The target is the GIY-YIG domain of UvrABC system protein C from Methanococcoides burtonii.

Target sequence: ELPGVYLMKDISDNIIYIGKAKSLKKRVSQYFQSSKNHSSKTRAMVRKIADVDYIVTESEVAALILEANLVKKNRPHYNI

Starting nanobody, numbered sequentially along its chain: DVQLVESGGGVVQPGGSLRLSCVASGYTSGLILYGWYRQAPGKEREKVAHINTRGYTNYADSAKGRFTISRDESKNTVYLQMNSLRPEDTAAYYCRATNGYFLTKYWGQGTLVTVSS

Modelled complex:
Amino acid sequence: ELPGVYLMKDISDNIIYIGKAKSLKKRVSQYFQSSKNHSSKTRAMVRKIADVDYIVTESEVAALILEANLVKKNRPHYNI
Amino acid sequence: DVQLVESGGGVVQPGGSLRLSCVASGYTSGLILYGWYRQAPGKEREKVAHINTRGYTNYADSAKGRFTISRDESKNTVYLQMNSLRPEDTAAYYCRATNGYFLTKYWGQGTLVTVSS
């Protein structure tokens, strides 16, 4: 289990969404499952994802703090 | 482990066409994103096109209207159809795949495309 923060990026390498997860591996793949019932906003985001990066953290608490700081710094389009 | 092998590069005149192929082998279950990148001499590698397992595609401005990315799931192969080629398209073209379970990025060795008269 790898807690951390993931960064969704578009074709121009812009960060378009930042999220946290208890398990990075499971969370990222779920966005691309065809059986998932996504909101219209989530579908629009998935359409634009060209790259995914991640940062592993020591704990879920560390992931929460890092995610909040990165969202504040980057103000990604889909983190409203 | 995943291996990506590109093919289809070559020398072509301006206005010509090439179709690049990228065959994925190994642990290909869990791959979620496929992309084509290119790098011209002395320049940074840039994203050209991507396709995900849900079939959504996107293109860099330099490629829109001329290039088409597609995927054959049964062959684990991703294609880049390049039409109306220009000298500025000259570059090494690289296939990239991303595994959503291991968060691992895999690169091919590249295939050279040269557009000159």
């Amino acid at each position: 289990e790898l807690p951390g923060v993931y960064l969704m990026k578009d074709i121009s390498d812009n960060i378009i969404y930042i999220g946290k997860a208890k398990s990075l591996k499971k969370r990222v793949s779920q966005y691309f499952q065809s059986s998932k019932n996504h909101s219209s906003k989530t579908r629009a985001m998935v359409r634009k994802i060209a790259d995914v990066d991640y940062i592993v953290t020591e704990s879920e608490v560390a992931a929460l703090i890092l995610e909040a700081n990165l969202v504040k710094k980057n103000r990604p389009h889909y983190n409203i | 482990d995943v291996q990506l092998v590109e093919s289809g590069g070559g020398v072509v005149q301006p206005g010509g066409s090439l179709r690049l192929s990228c065959v994925a082998s190994g642990y290909t279950s869990g791959l979620i994103l496929y992309g084509w990148y290119r790098q011209a001499p002395g320049k940074e590698r840039e994203k050209v096109a991507h396709i995900n397992t849900r079939g959504y595609t996107n293109y860099a401005d330099s490629a829109k209207g001329r290039f088409t990315i597609s995927r054959d799931e049964s062959k684990n192969t991703v294609y880049l159809q390049m039409n109306s080629l220009r000298p500025e398209d000259t570059a090494a073209y690289y296939c990239r795949a991303t595994n959503g379970y291991f968060l691992t990025k895999y690169w091919g060795q590249g295939t050279l495309v040269t557009v000159s008269s």

All structures and outcomes described here are computed by a model, and none has been checked by experiment.

What happens when binder Tyr56, which rests on target Arg47, goes to Lys, and Arg96, salt-bridged to target Asp51, goes to Asn? The pair is predicted to impair binding, so the starting design remains the current lead. The model cannot place this candidate reliably. Losing the salt bridge and setting a positive charge beside Arg47 may both hurt.

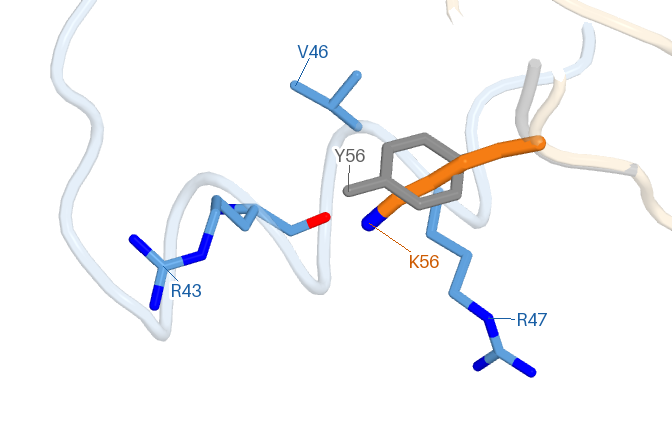
Tyr56 to Lys, overlaid on the earlier pose, with the old side chain gray, the new one orange, and target Arg43, Val46 and Arg47 blue. Each close-up shows one of several predicted models, with close polar atoms joined by dashes; only those that persist from model to model count as bonds in the text.

Binder Leu33 touches target Phe32, Ile49 and Asp51. How does Leu33 to Thr fare alongside Tyr56 to Phe, next to target Arg47? It comes out behind in the prediction. No dependable pose emerges, so contacts cannot show which edit is responsible.

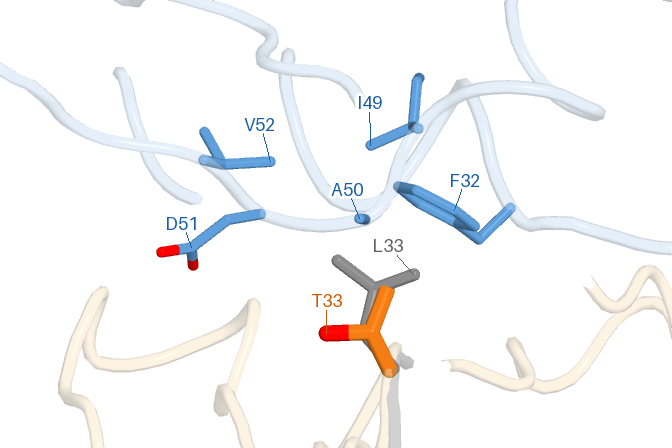
Leu33 to Thr, with target Phe32, Ile49 and Asp51.

What of Arg54 to Leu and Tyr101 to Glu, where the arginine lies against target Phe32 and Ser34 and the tyrosine against target Ser29? This is a better predicted binder and becomes the current lead. Leu54 keeps both contacts, while Glu101 meets target Lys25 and hydrogen-bonds through its backbone to Ser29. Leucine plausibly suits the aromatic ring, and an acid the nearby lysine.

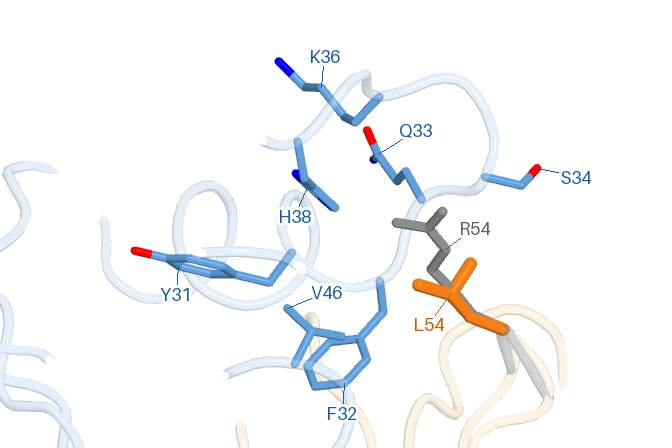
Arg54 to Leu, with target Phe32 and Ser34.

Does it matter if two charges go, through Arg96 to Gln opposite target Asp51 and Glu101 to Gln beside target Lys25 and Ser29? Predicted binding is about the same, and neither edit is kept. Gln96 has no stable partner, while Gln101 still touches Lys25. Neither charge appears indispensable here.

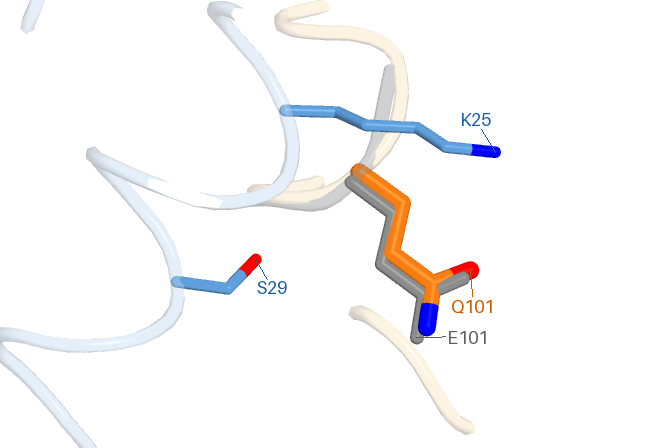
Glu101 to Gln, with target Lys25 and Ser29.

Binder Thr53 only grazes target Phe32. What follows from Thr53 to Asp, plus Arg96 to Leu at the bridge to target Asp51? Binding becomes less likely, by the model. Neither new residue holds a contact, and binder Tyr56 leaves target Val46. Leucine may be a poorer neighbor for Asp51 than polar glutamine, though the added acid could also be responsible.

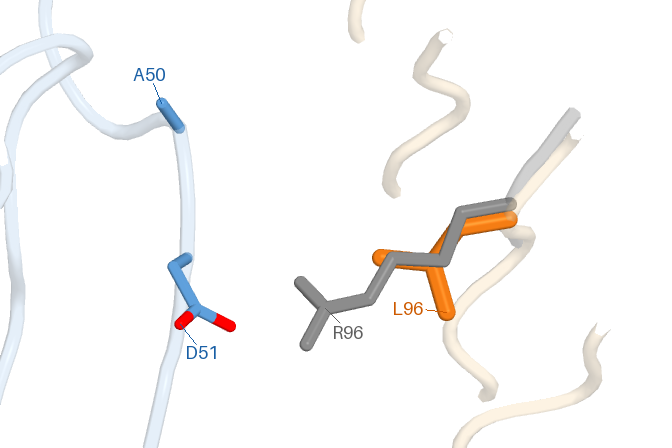
Arg96 to Leu, with target Ala50 and Asp51.

Binder Asn58 hydrogen-bonds to the backbone of target Arg47, and the Gly100 backbone to target Ser29. What do Asn58 to Trp and Gly100 to His do? They make a poorer predicted binder. Trp58 reaches target Ile11, and His100 meets target Lys25, Val28, Ser29 and Tyr54. However, the pose shifts and binder Leu33 loses its three original contacts, suggesting that the added bulk displaces the binder.

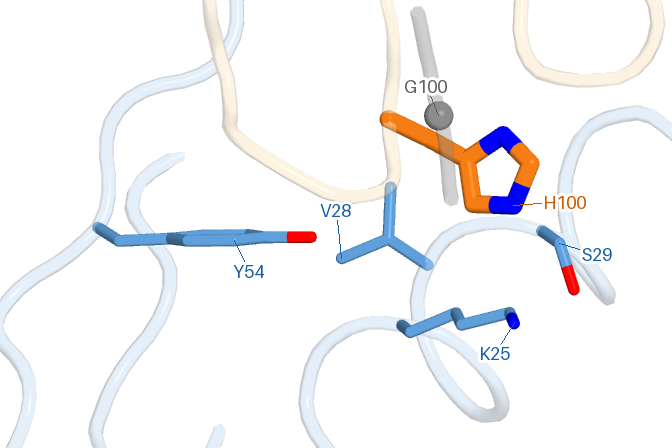
Gly100 to His, with target Lys25, Val28, Ser29 and Tyr54.

How about Gly100 to Thr and Glu101 to Asp, where both backbones bond to target Ser29 and the glutamate touches target Lys25? The prediction is about level, leaving the current lead in place. Asp101 forms a salt bridge with Lys25, and the Thr100 backbone bonds to target Tyr54. Binder Asn52 loses its hydrogen bond to target Val46, perhaps offsetting those gains.

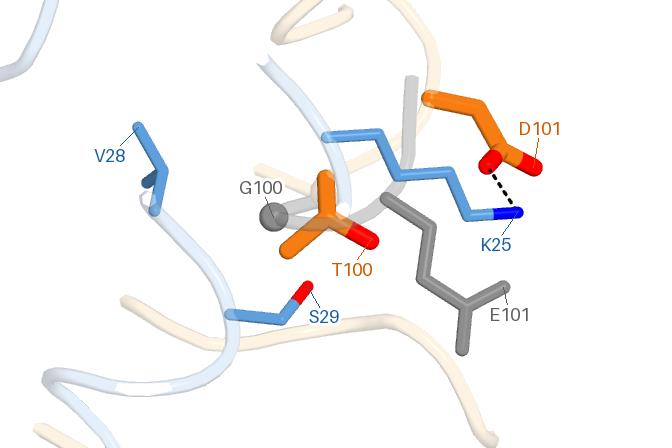
Gly100 to Thr and Glu101 to Asp, with target Lys25, Val28 and Ser29.

What if Leu33 to Phe, against target Phe32, Ile49 and Asp51, joins Tyr56 to Arg, against target Val46 and Arg47? The candidate falls far behind in the prediction and has no reliable pose. The ring may crowd the interface, and the two arginines may repel each other.

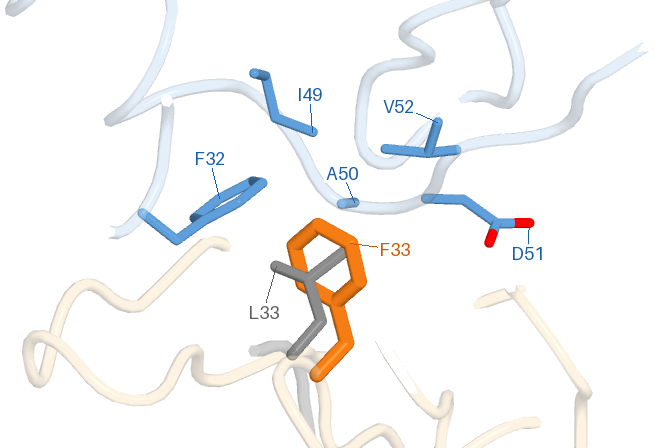
Leu33 to Phe, with target Phe32, Ile49 and Asp51.

How does Leu33 to Tyr do at that same site, paired with Gly100 to Asp at the backbone bond to target Ser29? The edits are predicted to impair binding. The binder's placement is again uncertain, though a second setback involving a ring at position 33 suggests limited room there.

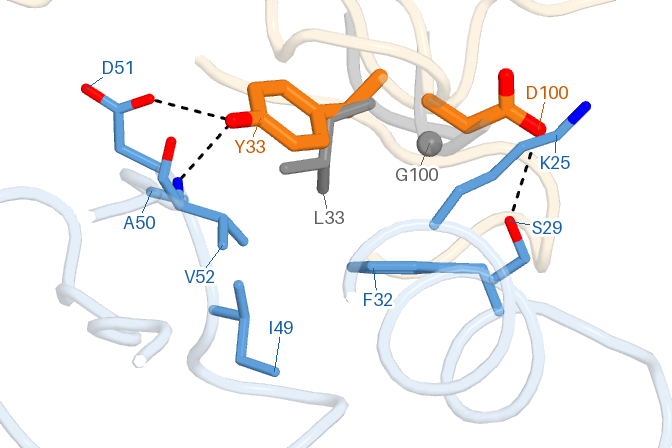
Leu33 to Tyr and Gly100 to Asp, with target Ser29, Phe32, Ile49 and Asp51.

Binder Phe102 brushes target Lys25 and Tyr54, while Leu103 rests on target Val28 and Tyr54. What comes of Phe102 to Val and Leu103 to Asp? Predicted binding hardly changes, and the edits are dropped. Val102 settles against target Leu2, Tyr54 and Val56, while Asp103 has no lasting contact. Hydrophobic packing gained at one position may replace that lost at the next.

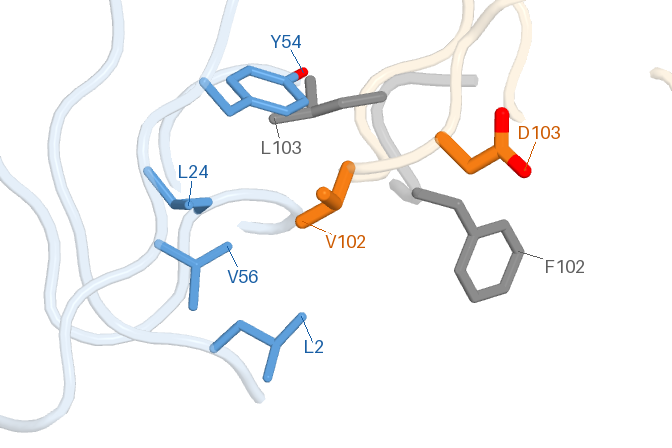
Phe102 to Val and Leu103 to Asp, with the old binder overlaid on the new pose near target Leu2, Tyr54 and Val56.

Binder His50 touches target Ile49 and Ala50 and bonds to the Ile49 backbone. What results from His50 to Phe, with Leu103 to Phe at target Val28 and Tyr54? The candidate roughly ties in the prediction and is set aside. Phe50 meets target Ile11 and Ala50, and Phe103 adds target Leu24 and Val52. Broader packing may balance the lost hydrogen bonds of binder His50 and Gly100.

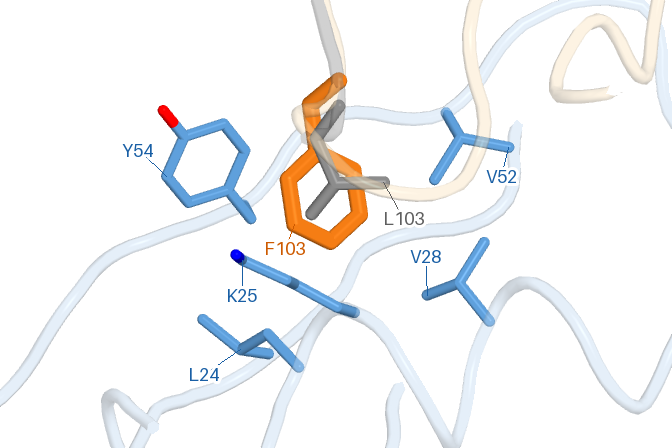
Leu103 to Phe, with target Leu24, Val28, Val52 and Tyr54.

Binder Thr98 has no stable partner. How does Thr98 to Leu fare with Leu103 to Met, again at target Val28 and Tyr54? The pair is predicted to improve binding and is carried forward. Leu98 reaches target Val52, and Met103 lies along target Leu24, Lys25 and Tyr54. The new nonpolar contact and methionine's flexibility could each help.

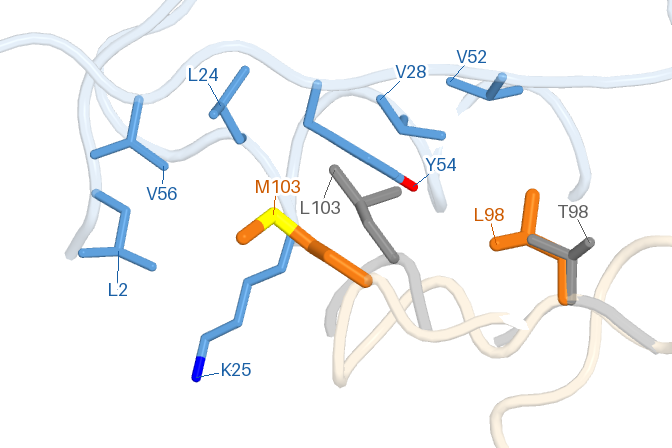
Leu103 to Met and Thr98 to Leu, with target Leu24, Lys25, Val52 and Tyr54.

What about two reversions, Leu54 to Arg at target Phe32 and Ser34, and Met103 to Leu at target Leu24, Lys25 and Tyr54? The result is a poorer predicted binder. Arg54 retains only Phe32, Leu103 trades Lys25 for target Val28, and binder Thr53 loses a bond to the Phe32 backbone. This fits a preference for leucine at 54 without isolating it.

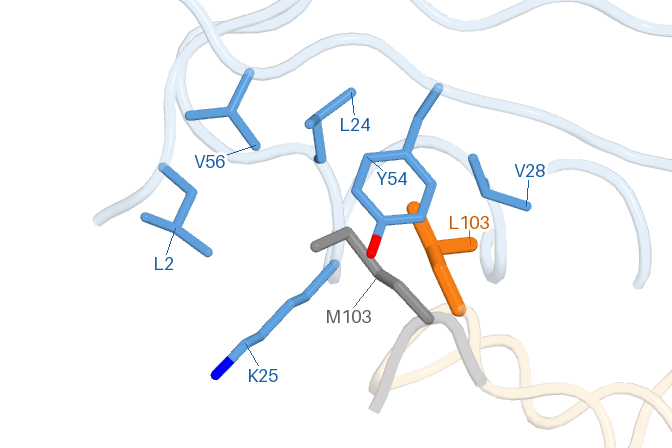
Met103 to Leu, with target Leu24, Lys25, Val28 and Tyr54.

Where do Arg96 to Leu and Leu98 to Thr leave the design, given that the old residues contact target Asp51 and Val52 respectively? It comes out behind in the prediction. Neither replacement engages the target steadily, so the likely cost is a looser hold on that strand.

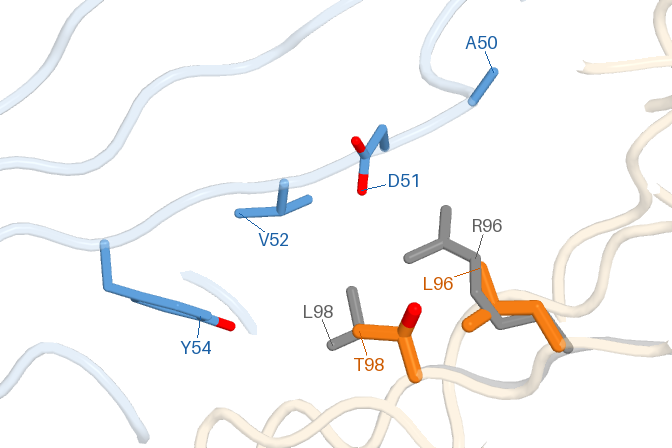
Arg96 to Leu and Leu98 to Thr, with target Asp51 and Val52.

Binder Leu33 now touches target Ile49 and Ala50, and Tyr56 covers target Val46 and Arg47. What do Leu33 to Gly and Tyr56 to Asn bring? This candidate is far more likely to bind, by the model, and becomes the current lead. Gly33 has no steady contact, and Asn56 keeps Arg47. Elsewhere, binder Asn58, Leu98 and Glu101 gain contacts with target Ile11, Asp51 and Ser29 respectively. Removing bulk may let the surfaces fit more closely, though neither edit can be credited alone.

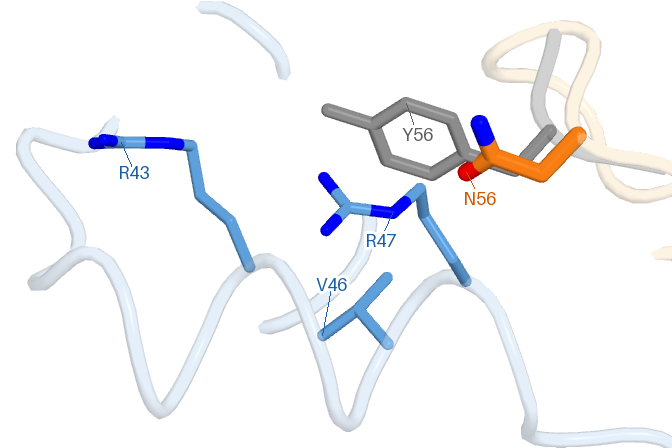
Tyr56 to Asn, with target Arg43, Val46 and Arg47.

Binder Lys105 forms salt bridges with target Asp51 and Asp53 and bonds to the target Val52 backbone. What is the effect of Lys105 to Asn, with Leu54 to Tyr at target Phe32 and Ser34? They are predicted to impair binding greatly. Tyr54 gains bonds to the backbone of target Tyr31 and Gln33, but Asn105 holds nothing. A short, neutral side chain probably cannot replace lysine between two acids, although the tyrosine may contribute too.

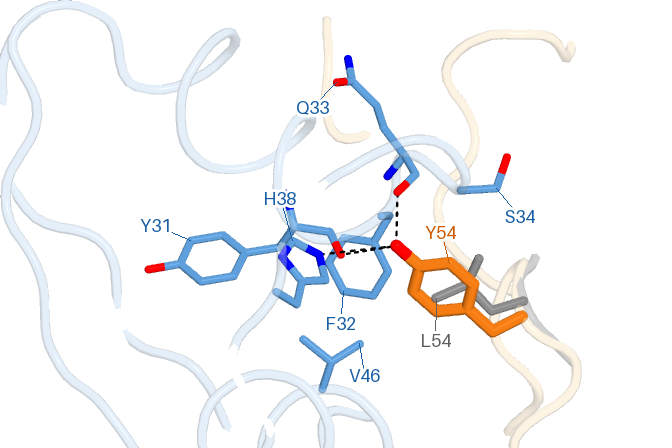
Leu54 to Tyr, with target Tyr31, Phe32, Gln33 and Val46.

Binder His50 now bonds to the backbone of target Ala50, and Asn58 to that of target Arg47 while touching target Ile11 and Lys48. How do His50 to Arg and Asn58 to Val compare? They give a far poorer predicted binder, with no trustworthy pose. Valine's side chain cannot hydrogen-bond, and arginine may be too long for this site.

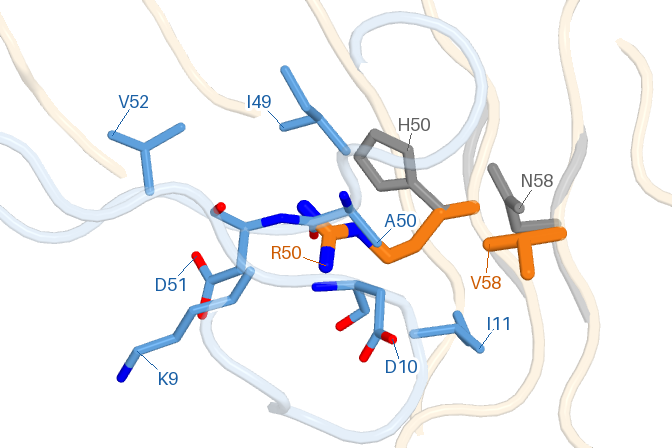
His50 to Arg and Asn58 to Val, overlaid on the earlier pose, with target Ile11, Ile49 and Ala50.

Binder Asn99 skims target Tyr54, the Glu101 backbone bonds to target Ser29, and Met103 touches target Leu24 and Tyr54. What happens with Asn99 to Ser, Glu101 to Tyr and Met103 to Asp? The candidate comes out ahead in the prediction, and all three edits are kept. Ser99 has no stable contact, Tyr101 lies on target Lys25 and Lys26, and Asp103 retains Tyr54. Binder Phe102 gains target Leu2 and Leu24 and a backbone-to-backbone bond with Lys25, so the benefit may come from reseating the loop.

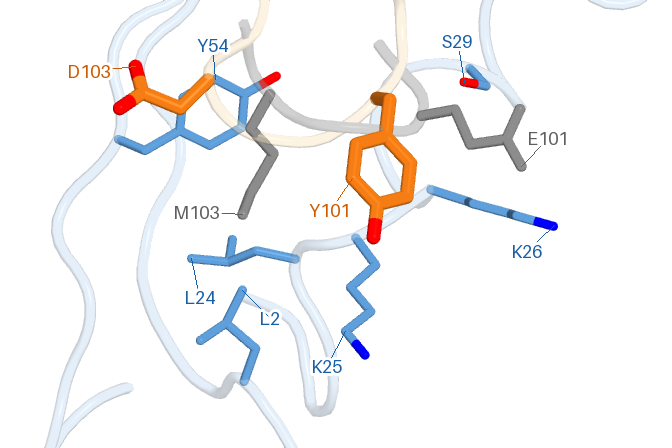
Glu101 to Tyr and Met103 to Asp, with target Leu24, Lys25, Lys26 and Tyr54.

Binder Leu98 touches target Asp51, Phe102 spans target Leu2, Leu24, Lys25, Tyr54 and Val56, and Asp103 meets target Tyr54. What of Leu98 to Val, Phe102 to Ile and Asp103 to Gly? Binding is less likely, by the model, so the current lead stands. Val98 and Gly103 make only glancing contact, and Ile102 keeps the hydrophobic patch but loses Lys25 and its backbone bond. The smaller side chains probably cover this surface less fully.

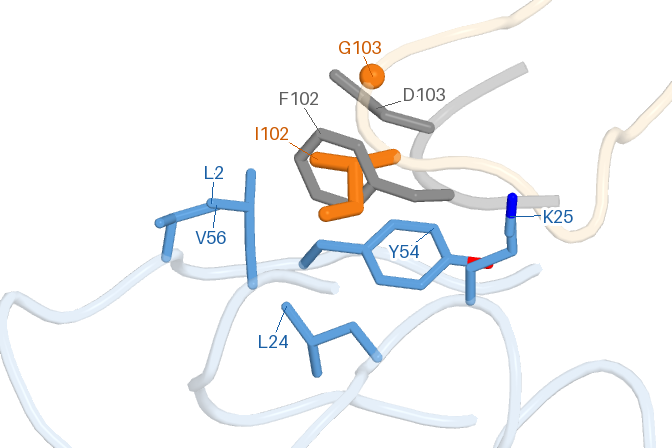
Phe102 to Ile and Asp103 to Gly, with target Leu2, Leu24, Lys25, Tyr54 and Val56.

The best design overall is a far better predicted binder than the start, with a confidently modelled interface. It carries Leu33 to Gly, Arg54 to Leu, Tyr56 to Asn, Thr98 to Leu, Asn99 to Ser and Leu103 to Asp, with Tyr101 restored.

Final sequence: DVQLVESGGGVVQPGGSLRLSCVASGYTSGLIGYGWYRQAPGKEREKVAHINTLGNTNYADSAKGRFTISRDESKNTVYLQMNSLRPEDTAAYYCRALSGYFDTKYWGQGTLVTVSS

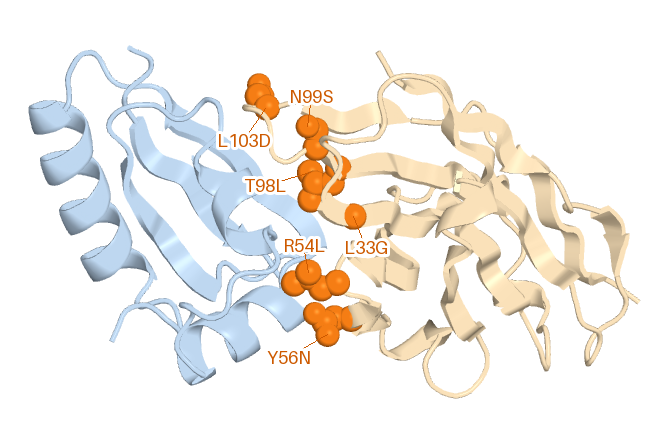
The final complex, with the target pale blue, the binder pale orange and side chains that differ from the start as orange spheres.

Since every candidate combines edits, preferences at single positions are inferences. The predictions favor positive binder residues facing the target's acids: Lys105 at Asp51 and Asp53, Lys47 at Asp13, and Arg96 at Asp51, though glutamine at 96 is tolerated. They favor nonpolar packing from Ile32 and Leu54 on target Phe32, Leu98 along the strand bearing target Asp51, and Phe102 on target Leu2, Leu24, Tyr54 and Val56. Beside target Arg47 they favor compact polar residues, Asn56 and the hydrogen-bonding Asn58, accompanied by glycine at binder position 33. Binder positions 101 and 103 accept varied chemistry.

On the binder, the predictions argue against rings at 33, positive charge at 50 or 56, leucine at 96, hydrophobic replacements for Asn58, and giving up Lys105.